The target is a bacterial cupin type-2 domain-containing protein. Its binding site centers on a loop bearing Trp51, Trp53, Phe56, Ser57 and Tyr58, with further surface from a strand around Leu106 and a loop running through Leu126 and Arg130.

Target sequence: MAKVQVFHFTSNNGVPNNSALPVVVIEGAFSGVGADDICSRLEENGWTGTWTWSVFSYHHYHPNAHEALAVSAGAATLVLGGPGGKAVEVKAGDCLILPAGTGHKLEDDHGGFQVCGAYPPGLDQLETRRIEDGVADSVDRIARVPLPKTDPTTGGTGPLTERWSS

The starting design is an 89-residue minibinder: MKTKRVLGELLEIYEYPSLVQLNVEFNGKVYVAQGRIISDEIVLVNVQLATGDPRNAVKYQITREELDKMVERAKTEGEVEIEIAEEDQ

Predicted complex (target, then binder):
Amino acid sequence: MAKVQVFHFTSNNGVPNNSALPVVVIEGAFSGVGADDICSRLEENGWTGTWTWSVFSYHHYHPNAHEALAVSAGAATLVLGGPGGKAVEVKAGDCLILPAGTGHKLEDDHGGFQVCGAYPPGLDQLETRRIEDGVADSVDRIARVPLPKTDPTTGGTGPLTERWSS
Amino acid sequence: MKTKRVLGELLEIYEYPSLVQLNVEFNGKVYVAQGRIISDEIVLVNVQLATGDPRNAVKYQITREELDKMVERAKTEGEVEIEIAEEDQ
Repeated sequence: MAKVQVFHFTSNNGVPNNSALPVVVIEGAFSGVGADDICSRLEENGWTGTWTWSVFSYHHYHPNAHEALAVSAGAATLVLGGPGGKAVEVKAGDCLILPAGTGHKLEDDHGGFQVCGAYPPGLDQLETRRIEDGVADSVDRIARVPLPKTDPTTGGTGPLTERWSS
Repeated sequence: MKTKRVLGELLEIYEYPSLVQLNVEFNGKVYVAQGRIISDEIVLVNVQLATGDPRNAVKYQITREELDKMVERAKTEGEVEIEIAEEDQ
């Protein structure tokens, strides 16, 4: 049975996070699926602009987009929500959906960690901010990022749309 | 994508069993280079601006020996040779 976890974050040490929307982690959403097929499924589900690599080892966030990270290989510890935030263990098959503004950082690579990233449609250029870049107008921009129409794991309603609807 | 090879200054290094990350400053900008170790012959390298879009990363391949020399030079001389996108400058 797939397990769904949610984490709520408020502004933290130069990372704005998203006070309105939780991080959603769907365990085993892509269990047994390789990176190319994960990217194809994300695209079919309305989450586009896919890429495959890893998470960087510094706290960063995206003020202009919600992000799906589907783990395609290996395992890792990620810190969510900025410095002193929540350490989360993830492994191949899991899918994390980070609302705009959510801090994330690779804390430890347990071997072969790889993710596929994707975004709701219409994103021209993803912006990445670090703590030292400041939070200037990020809060207002984060609040204006549209809700996605679909769950990246189902292509319709699902764990994400259920948690992000009011 | 047009790329160029540059010599930058090491800011920080993170080492994991099969992944190395080097944060490199060049010409006033910070790049993040990660090398994923597949085998002695294959290290997959990903380089992008720290504030950039991962979809625009520069990707190339080196050997484990080349990675080890890069890490040694970084630790002893504070210098890191990487390929970057010309558009990032």

All structures and binding effects here are inferred by computation, not observed in experiments.

What is the expected affinity change for the binder variant S18G, L44K, T51H, V71I? None to speak of, so the starting design stays. The binder's His51 trades packing against target Arg130 for hydrogen bonds to Thr128 and Asp133, while its Lys44 keeps contact with target Trp53. Hydrogen bonds lost at binder positions 14, 18 and 50 may offset any gain.

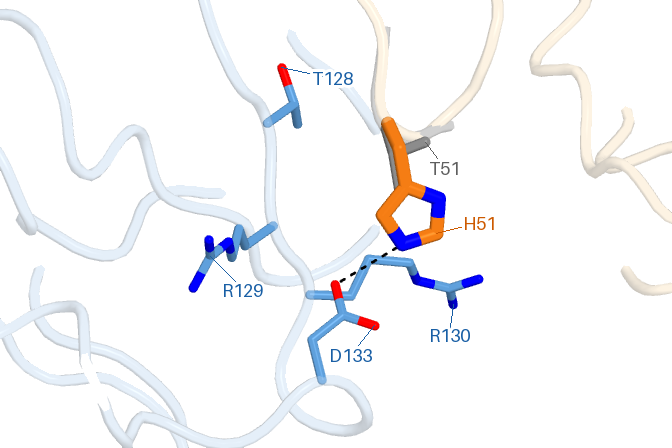
T51H near target Thr128, Arg130 and Asp133, with the old side chain gray, the new one orange and the target blue. Only one of the repeated predictions is pictured each time, with dashes for its possible hydrogen bonds; some don't hold up in repeat predictions, and the text doesn't count them.

Judge the R36E variant: does predicted binding drop? Yes, sharply, and no reliable pose emerges. Arg36, on the binder's third strand, lies against target Trp53 and hydrogen-bonds to the backbones of Trp53 and Phe113. Glutamate's negative charge probably suits that ring and those carbonyls poorly.

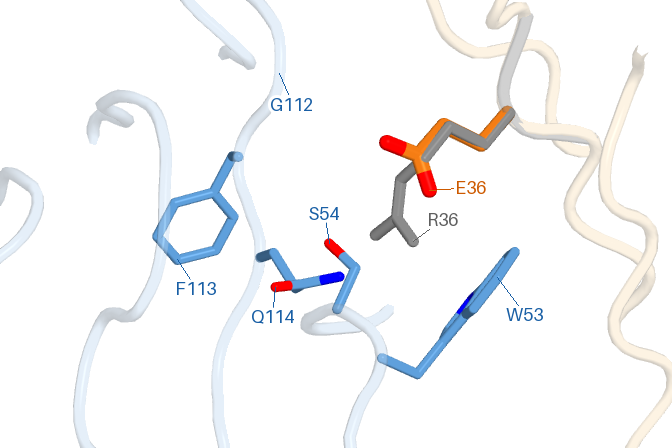
R36E overlaid on the earlier pose, near target Trp53 and Phe113.

Do R36M and E87N help or hurt predicted binding? They help, and both are kept. The binder's Met36 gives up the hydrogen bonds but still rests on target Trp53, a natural partner for a flexible, nonpolar side chain. Binder position 87 makes no steady contact, though the credit cannot be divided.

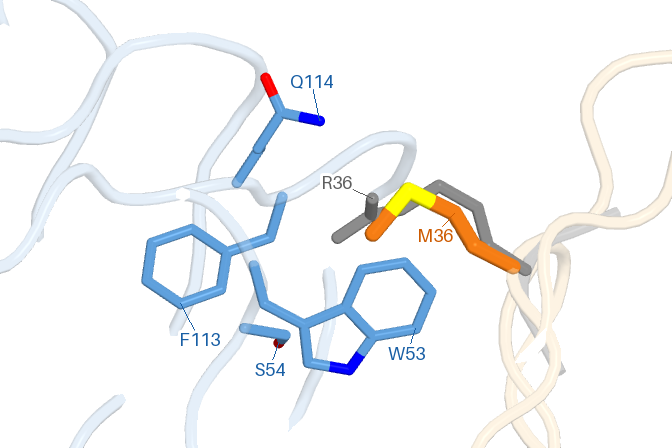
R36M beside target Trp53, Phe113 and Gln114.

True or false: relative to the best design so far, Y16R would favor binding. False; predicted binding falls steeply, with no dependable pose. Tyr16, on the binder's first strand, hydrogen-bonds to target Ser57 and lies across Leu106, Asp108 and Asp109. A complementary charge apparently cannot replace that ring's fit.

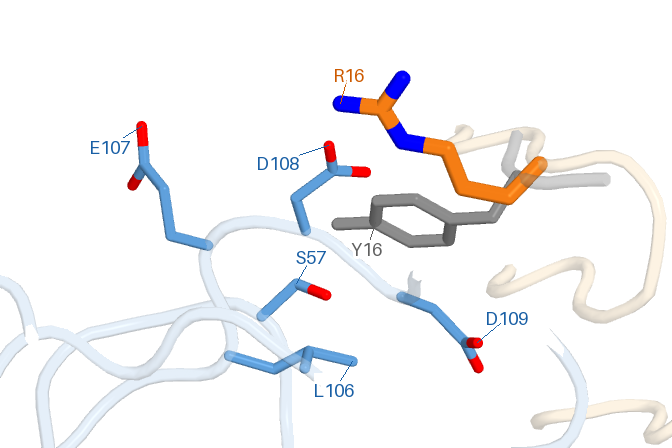
Y16R near target Ser57, Leu106, Asp108 and Asp109.

How is affinity expected to respond to Q48Y? With a large decrease, and the pose becomes uncertain. Gln48, on the binder's fourth strand, sits against target Phe56. Pairing two rings sounds attractive, but this spot may need glutamine's slender shape and polar tip.

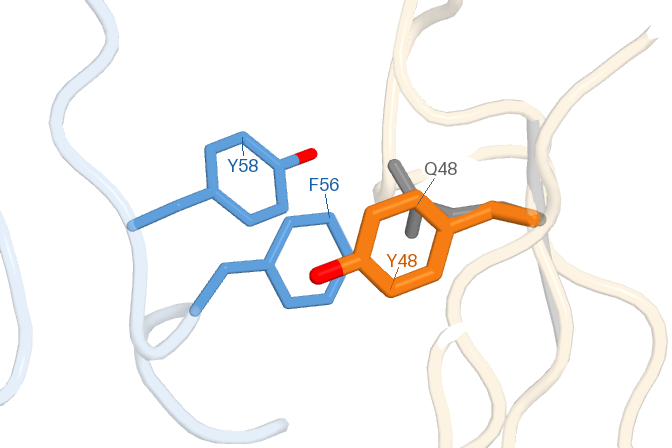
Q48Y overlaid on the earlier pose, near target Phe56 and Tyr58.

Consider N46E: does modelled binding drop? Yes, greatly, leaving no trustworthy pose. Asn46, also on the binder's fourth strand, touches target Trp53. Placing a charge against that ring may be costly, since carboxylates resist shedding water.

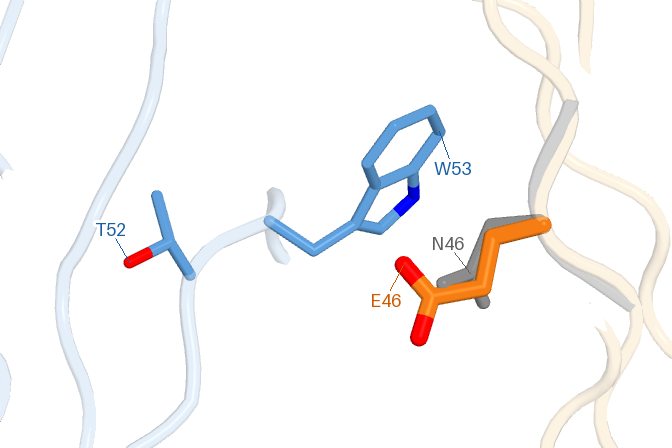
N46E overlaid on the earlier pose, near target Thr52 and Trp53.

Does combining Q21S, N46D, Q48F and D53L help or hurt? It hurts predicted binding badly. The binder's Phe48 and Leu53 find more aromatic partners, and its Asp46 hydrogen-bonds to target Trp53. But the pose shifts, binder Ser21 loses glutamine's hydrogen bonds to target Ser57, and binder Gln34 loses its bond to Trp53. Extra packing seems poor compensation.

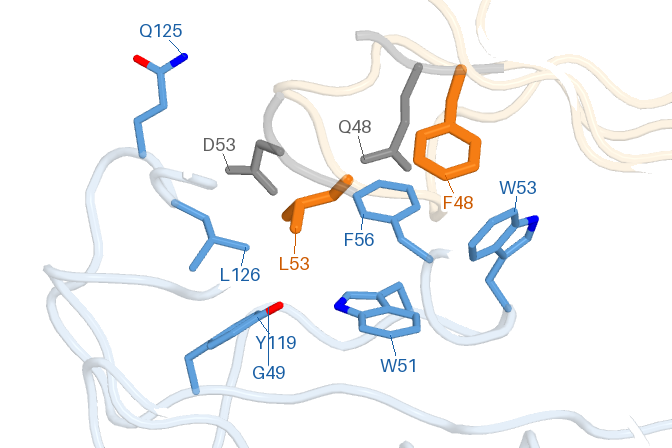
D53L and Q48F among target Trp51, Trp53, Phe56, Tyr119 and Leu126.

True or false: A50E, G52Q, D53A and R55H together would favor binding. False; they are predicted to weaken it greatly. In this binder loop, Glu50 gains a salt bridge to target Arg130, but backbone hydrogen bonds to target Thr128, Leu126 and Asp124 disappear. The loop's original fit probably outweighs the new charge pair.

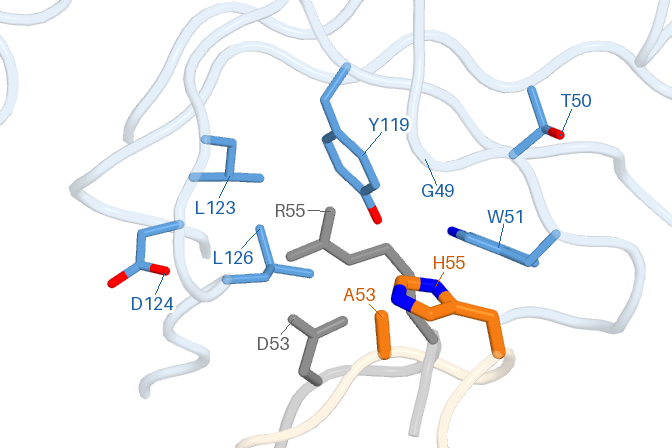
R55H and D53A near target Trp51, Asp124 and Leu126.

What affinity change is expected from V30E? An increase, and the change is kept. Val30, on the binder's third strand, only grazes target Arg130, whereas the longer, negative glutamate forms a salt bridge with it. That likely drives the gain, along with a second bridge from binder Glu12 and added contacts from binder Tyr16.

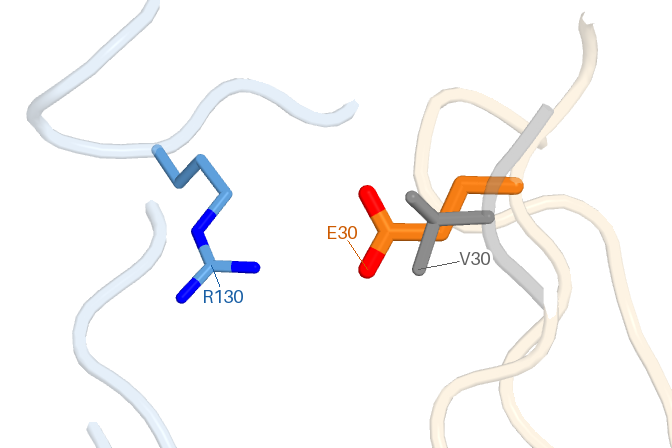
V30E beside target Arg130.

Judge Q21E with N23D: does computed binding drop? Yes, it drops. On the binder's second strand, Glu21 retains the hydrogen bonds to target Ser57, but Asp23 scarcely reaches target Tyr58. The binder's Glu12 bridge disappears and its Glu30 nears target Glu132, so excess negative charge may contribute.

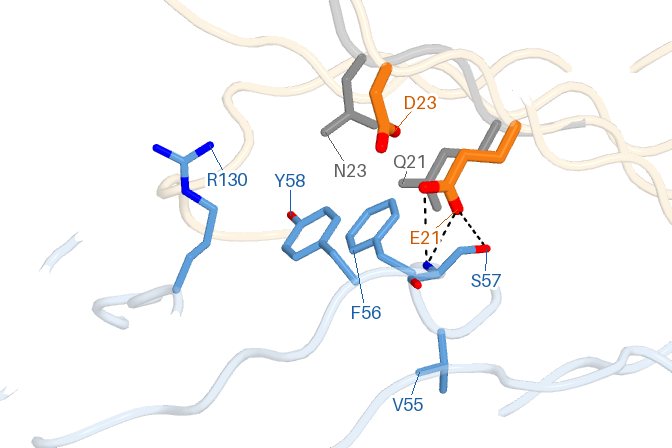
Q21E and N23D near target Ser57, Tyr58 and Arg130.

Do Q48V and L49F help or hurt? They hurt predicted binding severely. Binder Val48 still touches target Phe56, while binder Phe49 loses leucine's faint contact there. The binder's Tyr16 and Met36 also lose contacts, suggesting a wider disturbance that neither change can be blamed for alone.

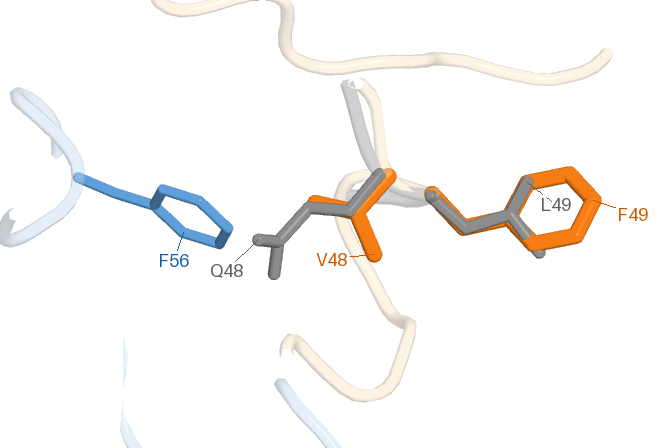
Q48V and L49F beside target Phe56.

True or false: the Q21V, Q34L, N46F, L49F variant would bind better. False; it is predicted to bind far worse. The binder's two glutamines hydrogen-bond to target Ser57, Trp53 and Val55, which valine and leucine side chains cannot do. Packing against Trp53 persists, so the missing bonds are a plausible cause.

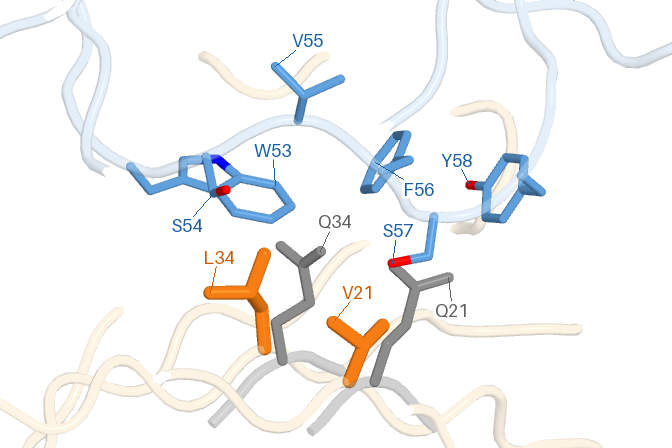
Q34L and Q21V along target Trp53, Val55 and Ser57.

What is the expected affinity change with S18H, N23D, F26Y and M36R? An increase, and all four carry forward. The binder's restored Arg36 again hydrogen-bonds to the backbones of target Trp53 and Phe113, and its Asp23 stays against target Tyr58. Binder His18 and Tyr26 make no steady contact. Arginine is a tempting explanation, but it is not isolated here, and an earlier variant improves while removing it.

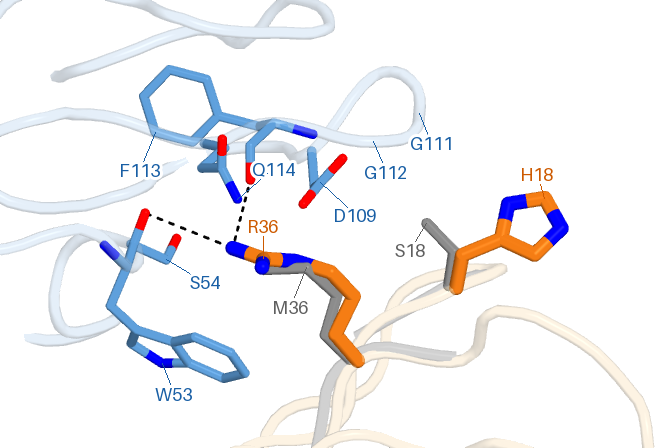
M36R and S18H near target Trp53, Asp109, Phe113 and Gln114.

Take E30Y with N46M: does predicted binding drop? Yes, steeply. Binder Tyr30 touches target Arg130 but cannot form the salt bridge, a likely cost. Binder Met46 stays on target Trp53, while binder Arg36 loses its bond to target Phe113.

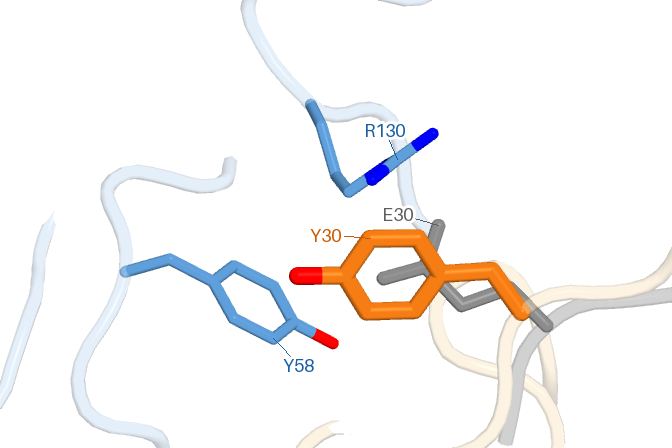
E30Y beside target Tyr58 and Arg130.

Does D23F help or hurt? It hurts modelled binding greatly. The new ring still meets target Tyr58, but binder Val32 loses its packing there, as binder Gln21 does at target Ser57. The bulkier residue may unseat its neighbors.

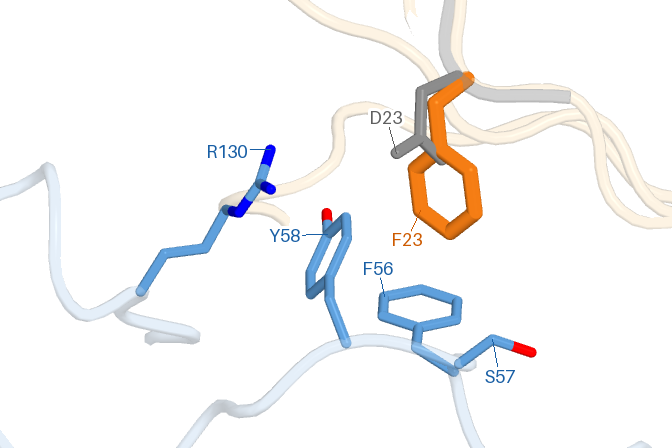
D23F near target Phe56, Ser57 and Tyr58.

True or false: L19Y would improve on the best design so far. False; predicted binding is about the same, and the change is dropped. Tyr19, on the binder's second strand, hydrogen-bonds to target Trp53 and adds packing against Ser54 and Leu106. However, binder Tyr16 and Gln34 each lose a bond to the target backbone, perhaps cancelling the benefit.

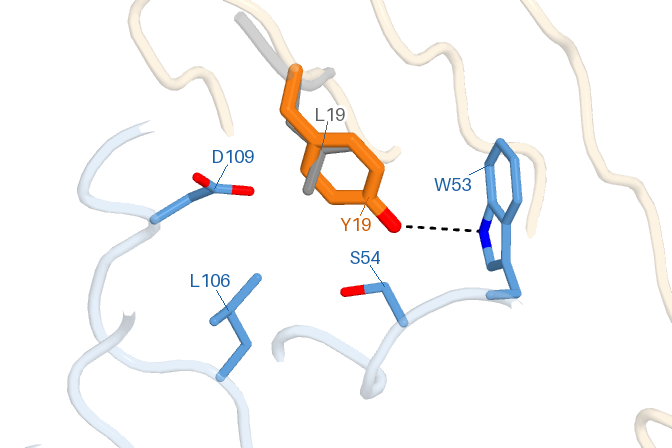
L19Y among target Trp53, Ser54 and Leu106.

What affinity change is expected from P17S, N46Q, T51S and N87E? Essentially none, and they are not kept. Binder Gln46 remains a neutral amide against target Trp53. Binder Ser51 bonds to target Thr128 backbone to backbone, just as threonine does, and the other two positions hardly engage the target.

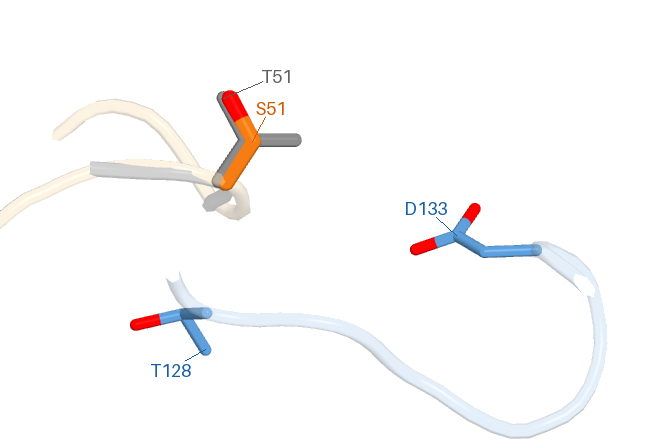
T51S near target Thr128 and Asp133.

The best design overall carries S18H, N23D, F26Y, V30E and E87N. It is predicted to bind far better than the start, with a confidently modelled interface.

Its sequence: MKTKRVLGELLEIYEYPHLVQLDVEYNGKEYVAQGRIISDEIVLVNVQLATGDPRNAVKYQITREELDKMVERAKTEGEVEIEIAENDQ

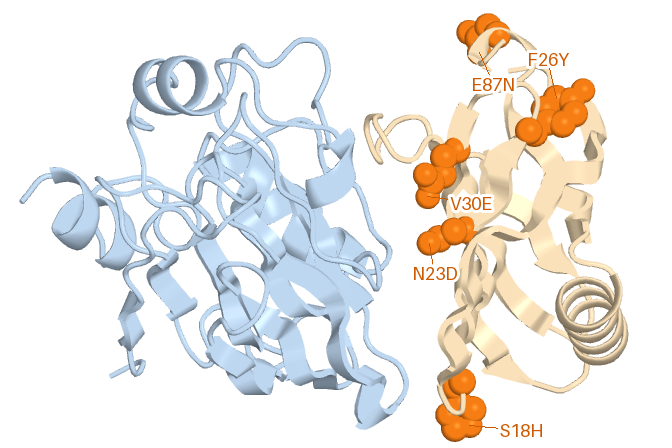
The final complex, with the target pale blue, the binder pale orange and side chains that differ from the start as orange spheres.

So what does this target want from a binder? The predictions favor a largely polar sheet against its aromatic loop. On the binder, that means tyrosine at 16, hydrogen-bonding glutamines at 21 and 34, a small polar residue at 23, a neutral amide at 46 and glutamine at 48. Binder position 36 suits arginine or methionine against target Trp53, and position 30 suits glutamate facing target Arg130. The binder's loop from Gly52 to Arg55 is best left holding the target backbone.

The predictions argue against negative charge at binder positions 36 and 46, aromatic rings at 23 and 48, and trading established hydrogen bonds for hydrophobic contact.